# Designing a minibinder against a DUF3887 protein

A phenylalanine sat midway along the target strand with which this minibinder paired. The target was a DUF3887 domain-containing protein from Rhodobacterales, and the site also took in a helix, an acidic loop and a hydrophobic patch of sheet. All structures and outcomes described here were computed, so every statement about binding is a prediction rather than a measurement.

Target sequence: MTMTRAIAAALLTLFPLGAEAQIRDGVFGDYAAYDAYVTDTVMHRRFEDFVQNLGGRDEYTDNELAAAVGGLMRAFPRDFEEGRVMKLVPLENGFFQEARAFWVGDAYGFYYALLHDNGEHIVVLNFTLNTDVDVILQKF

Starting design: MILIYLGDDYAILIKDSDDEFSLSVYELRYLPPEEVESIRERFANREIDEEEFEEIEEEFEELFRRLR

The predicted pose of the binder on its target:
């Protein structure tokens, strides 16, 4: 008797949990995918992933990548424990800007991005990580 | 320390000083290619001081403002 096949078949109809969150470097399926990626990579200082996957993967020489990652690790020597969107400004035609603050204790890092929701994907047009909040806020 | 990479698809601008760290990355494929090439001709392959760094940064920021 094959008494458990129906139960096993029902359990195997999983939703596609691995739906592609990032389509290619700097391009995401939606804002939630982009948000999760930026938050996770910055909070946990996965800076090699961060700088390559938000754009520029094929553009870095080994020395340039090491300089970018090394600078980030020196500027932000501890994993962040908090991250929040500080400001989000919709523009016309699906463009928008955002700023985020990341912190641990009283140590801060600030992030800016210009994004485009082109009706199909979220595209990162430029971004900045900076230790100075005023530099980030001046981009609005 | 100032590092500037003006690539085909991305510009990468790093300033690491005693009182500020900045990493900026600009996706160049959405910008007019003649404007990007003008920036490359003026600034690639030479030492860049802090005033020139800010000038390059502002030029890219302005191009994106015109895009949107």
């Amino acid at each position: 008797m094959t008494m458990t096949r129906a139960i096993a078949a029902a359990l195997l109809t999983l939703f596609p949990l691995g739906a592609e969150a990032q389509i290619r470097d700097g391009v995401f399926g939606d804002y939630a995918a982009y948000d999760a990626y930026v938050t996770d990579t910055v909070m946990h200082r996965r800076f090699e992933d961060f700088v390559q996957n938000l754009g520029g993967r094929d553009e870095y020489t080994d020395n340039e990548l090491a300089a970018a990652v090394g600078g980030l690790m020196r500027a932000f020597p501890r994993d962040f424990e908090e991250g929040r969107v500080m400001k989000l400004v919709p523009l016309e035609n699906g463009f928008f800007q955002e700023a985020r603050a990341f912190w641990v204790g009283d140590a801060y890092g600030f992030y800016y991005a210009l994004l485009h929701d082109n009706g199909e994907h979220i595209v990162v047009l430029n971004f900045t990580l900076n230790t100075d909040v005023d530099v980030i806020l001046q981009k609005f | 320390m100032i590092l500037i990479y003006l690539g085909d698809d991305y510009a990468i601008l790093i300033k690491d000083s005693d009182d500020e760290f900045s990493l900026s990355v600009y996706e160049l494929r959405y910008l007019p290619p003649e404007e990007v090439e003008s920036i490359r001709e003026r600034f690639a392959n030479r030492e860049i001081d802090e005033e020139e760094f800010e000038e390059i940064e502002e030029e890219f920021e302005e191009l994106f403002r015109r895009l949107r």

The third strand of the 68-residue binder ran alongside target Leu125 to Thr131, placing binder Val25 against that phenylalanine, Phe127. Each trial applied edits to the best design so far, called the parent, and was compared with it.

## 1. p.Leu23Phe and p.Glu61Pro

Binder Leu23, on the third strand, touched target Leu72, while binder Glu61, on the second helix, formed a salt bridge with target Lys139. The modelled interface deteriorated greatly. Phe23 reached target Val51, Ala68, Leu72 and Phe127, but the salt bridge vanished and binder Phe64 left target Leu114 and Leu125. Proline may have distorted the helix, or the larger ring may have crowded its site.

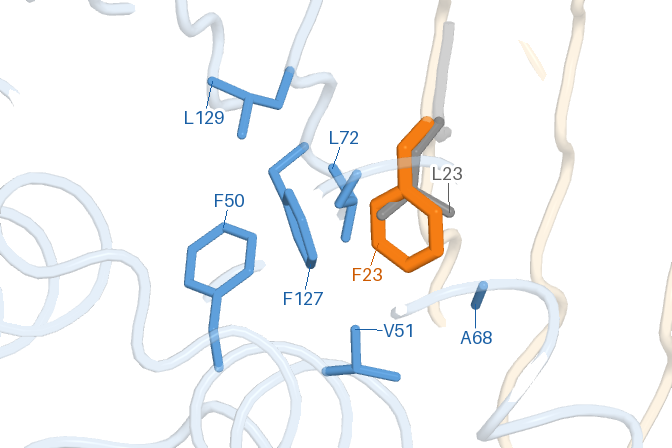
The p.Leu23Phe edit near target Val51, Ala68, Leu72 and Phe127, with the old side chain gray, the new one orange and target residues blue. These views use one predicted model apiece and draw its polar contacts as dashes; the discussion ignores those that don't recur across predictions.

## 2. p.Ile4Val and p.Glu61Gln

Binder Ile4, on the first strand, had no lasting target contact, and binder Glu61 paired with target Lys139. The edits were expected to enhance affinity, and both entered the parent. Val4 remained out of contact, while Gln61 rested against target Lys139 without a salt bridge. These contacts did not explain the gain.

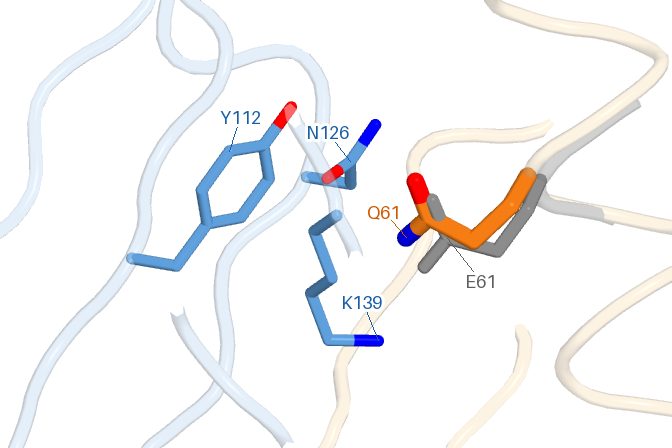
The p.Glu61Gln edit beside target Tyr112, Asn126 and Lys139.

## 3. p.Asp8Phe and p.Asp9His

In a binder loop, Asp8 grazed target Glu59, and Asp9 made a backbone hydrogen bond to it despite their like charges. The changes were predicted to be tolerated, without gain, and were not kept. Phe8 still hardly reached the glutamate, while His9 retained the bond and leaned against it. Relieving this repulsion apparently counted for little.

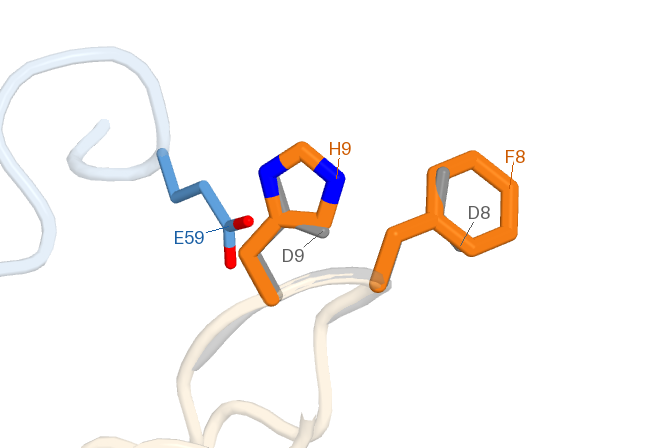
The p.Asp8Phe and p.Asp9His edits beside target Glu59.

## 4. p.Phe21His and p.Ser22Asn

On the binder's third strand, Phe21 lay against target helix residues Gly71, Leu72 and Ala75, and Ser22 hydrogen-bonded to target Asn130. The variant came out behind in the prediction. Asn22 kept its bond, but His21 touched target Ala75 and Thr131, leaving Gly71 and Leu72. A smaller, more polar ring probably covered this nonpolar surface less well.

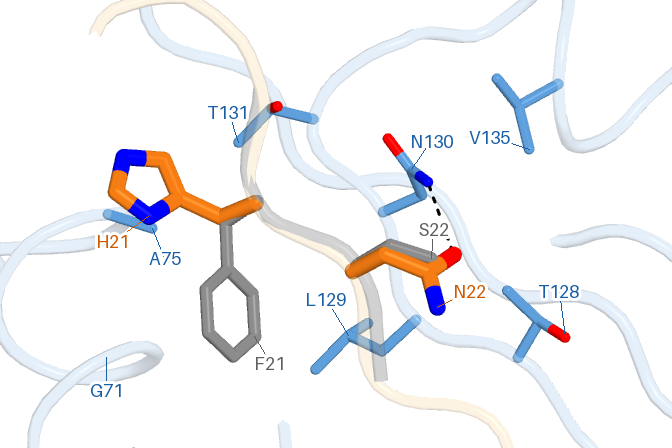
The p.Phe21His and p.Ser22Asn edits near target Gly71, Ala75, Asn130 and Thr131.

## 5. p.Glu27Ile and p.Phe64Val

Binder Glu27 paired its backbone with target Leu125, while binder Phe64, on the second helix, covered target Leu114, Leu125 and Asn126. The edits were predicted to destabilize the complex severely. Ile27 still touched target Leu125 but lost the backbone bond, and Val64 reached only target Asn126. Both frayed strand pairing and lost hydrophobic cover could have contributed.

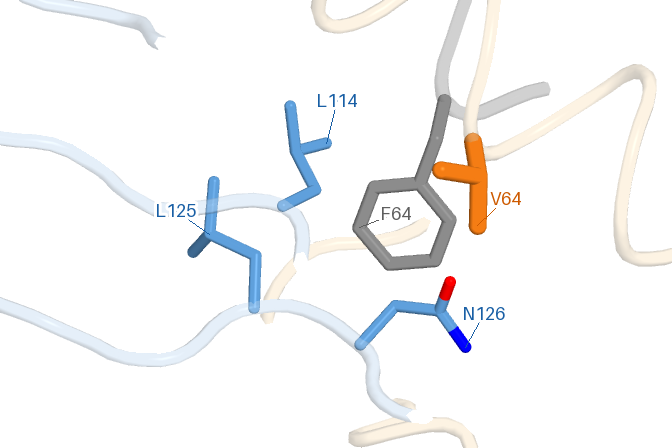
The p.Phe64Val edit facing target Leu114, Leu125 and Asn126.

## 6. p.Tyr10Arg and p.Ile12Leu

On the binder's second strand, Tyr10 lay over target Gly55, Gly56 and Glu59, and Ile12 met target Tyr60. The prediction was essentially unchanged, so the parent stood. Leu12 preserved its contact, while Arg10 stayed against target Gly55 and Glu59 and bonded to the backbone of target Asp25. The new contacts plausibly offset those lost.

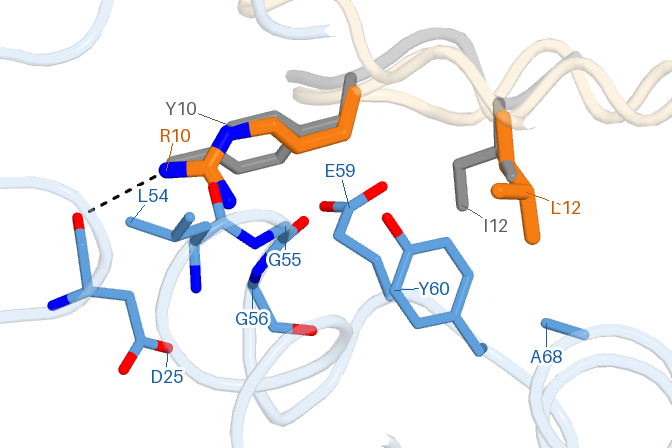
The p.Tyr10Arg and p.Ile12Leu edits near target Asp25, Gly55, Glu59 and Tyr60.

## 7. p.Ile12Ala and p.Ser24Lys

Binder Ile12 touched target Tyr60, and binder Ser24, on the third strand, hydrogen-bonded to target Thr128. This pair was expected to reduce affinity. Both replacements touched the same partners, but Lys24 made no hydrogen bond, and binder Tyr10 lost its packing against target Glu59. Alanine may have filled too little space, or lysine too much.

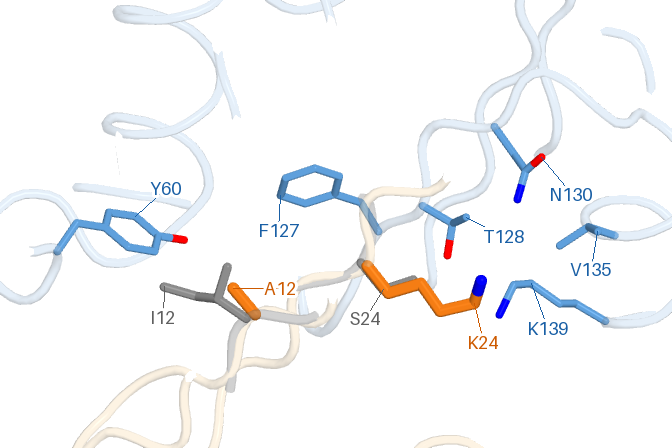
The p.Ile12Ala and p.Ser24Lys edits with target Tyr60, Thr128 and Lys139.

## 8. p.Leu23Thr and p.Arg65Gln

In this parent, binder Leu23 touched target Val51, whereas Arg65, on the binder's second helix, had no stable partner across the interface. The edits were predicted to be highly damaging. Thr23 kept the backbone bond to target Leu129 but shifted its contact to target Leu72, and Gln65 stayed out of contact. Placing a short polar side chain among hydrophobic residues was the likelier cause.

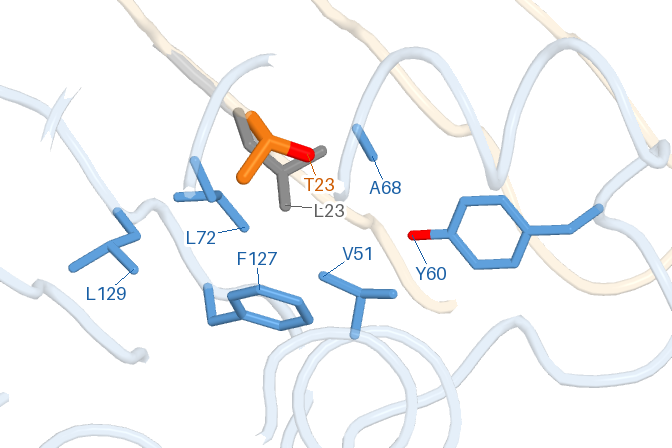
The p.Leu23Thr edit among target Val51, Leu72, Phe127 and Leu129.

## 9. p.Asp9Gly and p.Arg68Val

Binder Asp9 bonded through backbone to the like-charged target Glu59, and the binder's terminal Arg68 lay on target Leu91, Phe95 and Leu114. The modelled interface improved, and both edits were carried forward. Gly9 lost steady contact, while binder Tyr10 shifted to target Tyr60 and hydrogen-bonded to target Glu64. Val68 met target Leu91, Glu92 and Phe95 and made a backbone bond to target Asn93. A more flexible loop, a compact nonpolar terminus, or both may have helped.

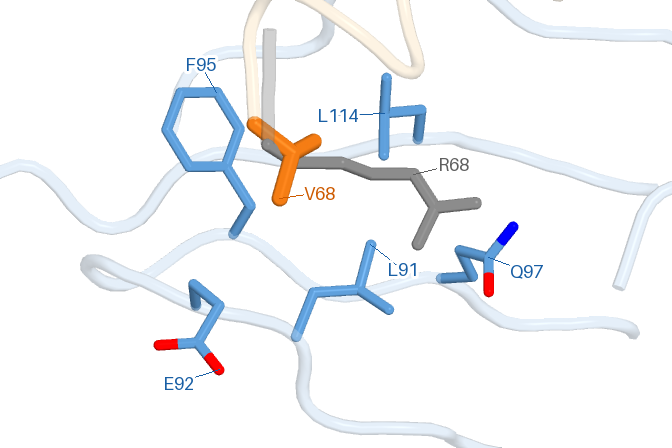
The p.Arg68Val edit near target Leu91, Glu92, Phe95 and Leu114.

## 10. p.Val25Glu and p.Leu67Ile

Binder Val25 rested on target Phe127 and paired with its backbone, while Leu67, on the binder's second helix, touched target Phe95. The variant came out far behind in the prediction. It could not be placed reliably on the target, so its contacts were unknown. Burying a carboxylate beside an aromatic ring seemed a likelier cause than the conservative isoleucine substitution.

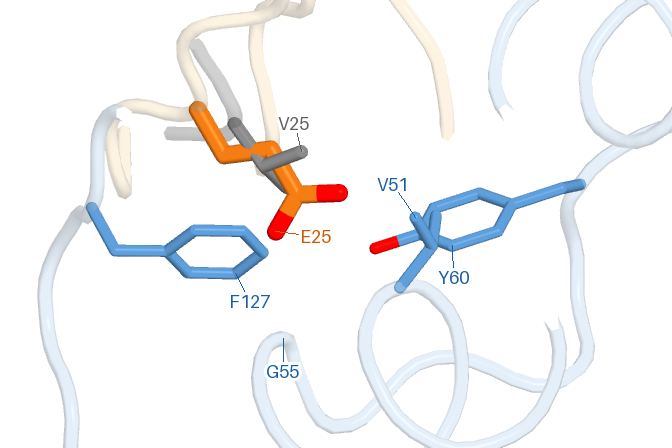
The p.Val25Glu edit, superimposed on the parent's pose, with target Val51, Gly55, Tyr60 and Phe127.

## 11. p.Phe21Arg and p.Leu67Phe

Binder Phe21 covered target Gly71, Leu72 and Ala75, and binder Leu67 met target Phe95. The edits were expected to reduce affinity sharply. No dependable binding arrangement emerged. Arginine would plausibly fit poorly on a nonpolar surface near target Arg74, although added bulk at binder position 67 could also have mattered.

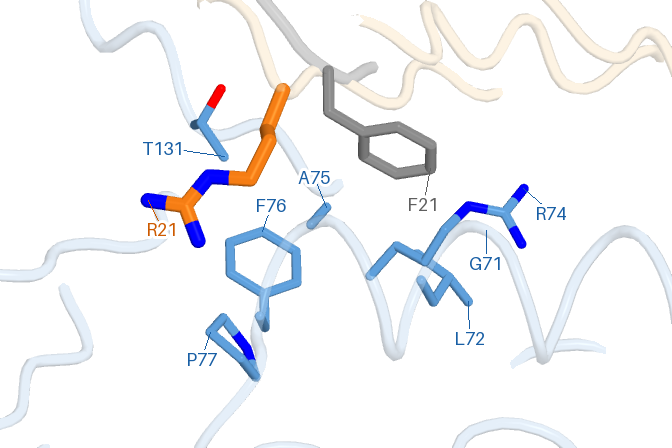
The p.Phe21Arg edit near target Gly71, Leu72, Arg74 and Ala75.

## 12. p.Leu67His and p.Val68Thr

Binder Leu67 and Val68 both touched target Phe95, and the valine also engaged target Leu91, Glu92 and Asn93. The variant came out level in the prediction and was not adopted. His67 made no lasting contact, and Thr68 retained only target Phe95. The terminus therefore seemed forgiving, which cautioned against crediting valine alone for trial 9.

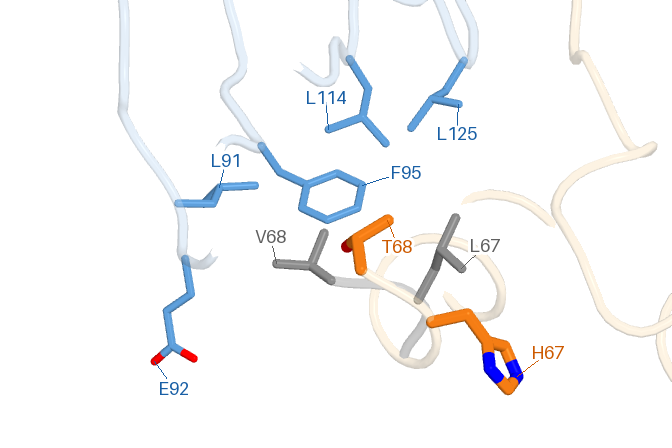
The p.Leu67His and p.Val68Thr edits beside target Leu91, Glu92 and Phe95.

## 13. p.Phe64Asn and p.Leu67Asp

Binder Phe64 lay on target Leu114 and Leu125, with binder Leu67 a helical turn away on target Phe95. The modelled interface deteriorated markedly. Asn64 retained only target Leu114, and Asp67 scarcely reached its partner. Small polar and charged side chains probably left this hydrophobic patch poorly covered.

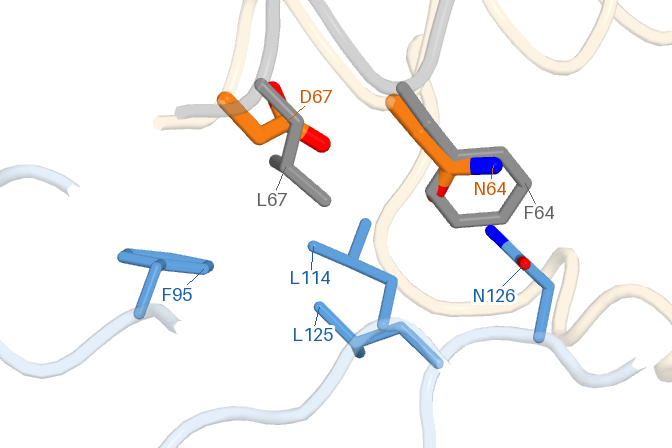
The p.Phe64Asn and p.Leu67Asp edits facing target Phe95, Leu114 and Leu125.

## 14. p.Met1Arg and p.Asp16Glu

Binder Met1 brushed target Arg74, with which Asp16, on the binder's second strand, formed a salt bridge. Predicted affinity stayed about the same, and the parent was retained. Glu16 preserved the bridge, while Arg1 brought a like charge close to the target arginine. Flexible side chains may have accommodated both the extra length and the repulsion.

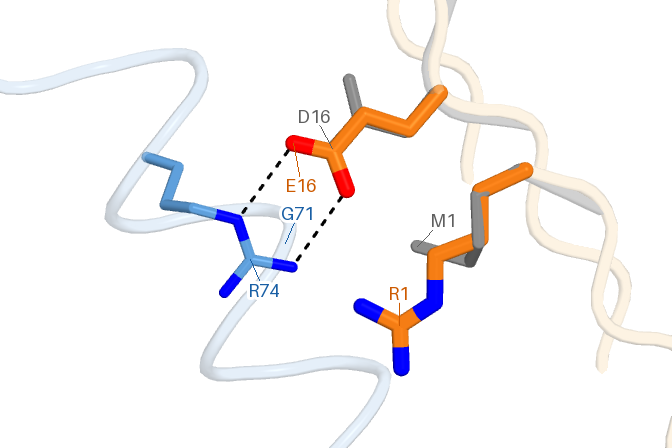
The p.Met1Arg and p.Asp16Glu edits near target Gly71 and Arg74.

## 15. p.Ser24Ala and p.Phe64His

Binder Ser24 hydrogen-bonded to target Thr128, and binder Phe64 covered target Leu114 and Leu125. The edits were predicted to be tolerated but did not displace the parent. Ala24 traded its bond for simple contact. His64 kept both leucines and hydrogen-bonded to target Asn126, as did binder Gln61. A flat ring apparently suited this patch even when polar, although the new bonds may have masked a cost.

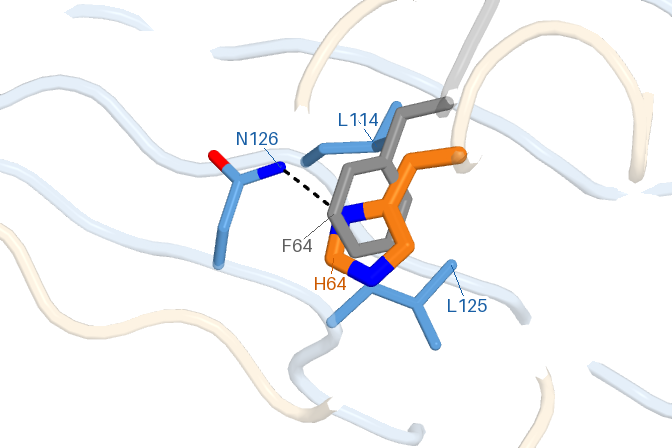
The p.Phe64His edit beside target Leu114, Leu125 and Asn126.

## 16. p.Phe21His and p.Val25Asn

From the same face of the binder's third strand, Phe21 met the target helix and Val25 met target Phe127. The pair was predicted to destabilize the complex greatly. The model found no trustworthy placement from which to read contacts. Histidine had accompanied a smaller setback in trial 4, suggesting an additional penalty for polarity at binder position 25.

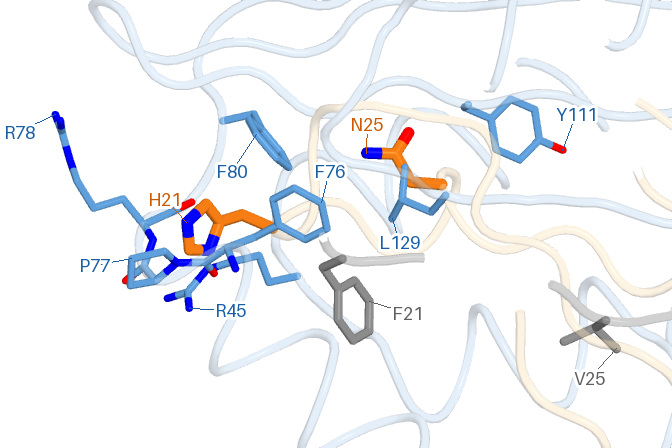
The p.Phe21His and p.Val25Asn edits, superimposed on the parent's pose, with target Phe76, Pro77, Phe80 and Leu129.

## 17. p.Tyr10Arg and p.Glu20Ser

Binder Tyr10 now touched target Glu59 and Tyr60 and bonded to target Glu64. Binder Glu20, on the third strand, bonded to target Asn130 near the like-charged target Asp132. The edits were predicted to be damaging. Arg10 engaged target Gly55, Gly56 and Glu59, and Ser20 merely grazed target Thr131. Since arginine was tolerated in trial 6, the cost probably came from losing Glu20 or the contacts that Tyr10 had since acquired.

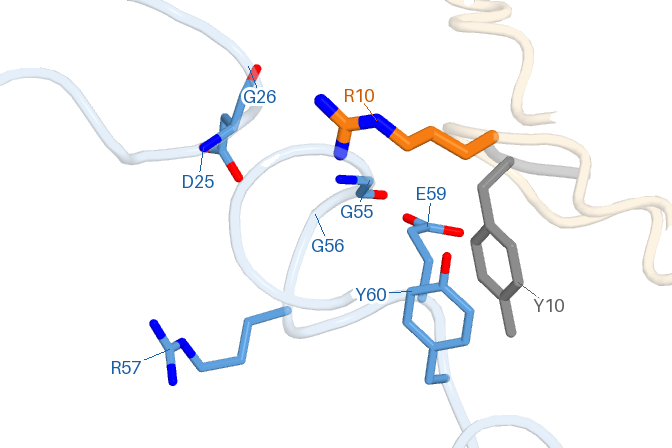
The p.Tyr10Arg edit near target Gly55, Gly56, Glu59 and Tyr60.

## 18. p.Arg29Lys and p.Phe64Ile

Arg29, in a binder loop, formed a salt bridge with target Glu59 close to target Arg57, and binder Phe64 lay on target Leu114 and Leu125. This design fell behind the parent in the prediction. Lys29 lost steady contact, whereas Ile64 kept both leucines and added target Asn126. The same bridge had disappeared without penalty in trial 12, so a branched side chain may have been an imperfect substitute for the ring.

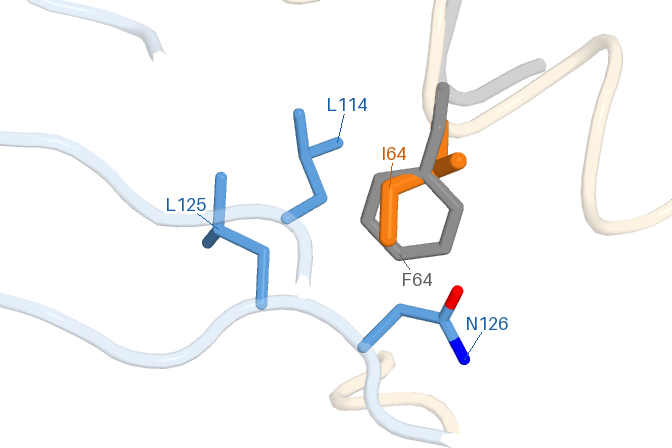
The p.Phe64Ile edit facing target Leu114, Leu125 and Asn126.

## 19. p.Tyr5His and p.Leu23Ala

Binder Tyr5, on the first strand, touched target Glu64 and Ala67, and binder Leu23 met target Ala68 and Leu72. The edits were expected to reduce affinity substantially. His5 gained hydrogen bonds to target Glu64 and the Glu59 backbone, but binder Tyr10 lost target Glu64, and Ala23 retained only its backbone bond to target Leu129. The new bonds probably could not compensate for the lost packing.

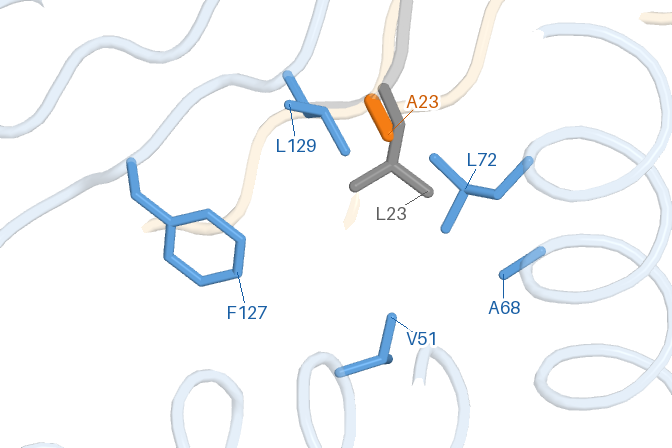
The p.Leu23Ala edit among target Val51, Ala68, Leu72 and Phe127.

## What the predictions favored

The best design carried p.Ile4Val and p.Glu61Gln from trial 2, together with p.Asp9Gly and p.Arg68Val from trial 9. It came out ahead of the start in the prediction, with a confidently modelled interface.

Final design: MILVYLGDGYAILIKDSDDEFSLSVYELRYLPPEEVESIRERFANREIDEEEFEEIEEEFQELFRRLV

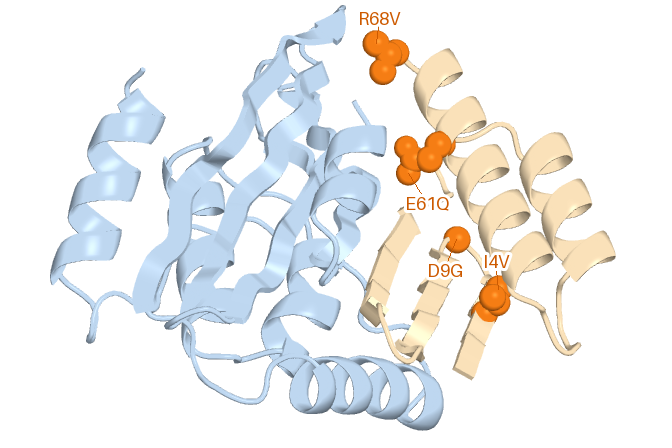
The whole final complex, with the target pale blue, the binder pale orange and side chains that differ from the start as orange spheres.

The predictions favored a binder strand paired with the backbone of target Leu125, Phe127, Leu129 and Thr131 and presenting a hydrophobic face. That face placed binder Phe21 against target Gly71, Leu72 and Ala75, binder Leu23 against target Ala68 and Leu72, and binder Val25 against target Phe127. They also favored a flat ring, phenylalanine or histidine, at binder position 64 over target Leu114 and Leu125. Because edits came in pairs, these preferences remained inferences.

The periphery allowed more choice, accepting isoleucine or leucine at binder position 12, either acidic residue at 16, serine or alanine at 24, and neutral polar residues at 67 and 68. The changes to avoid, according to the predictions, were polar or charged replacements at binder positions 21, 23 and 25, side chains larger or smaller than leucine at 23, loss of the ring at 64, and probably proline within the second helix.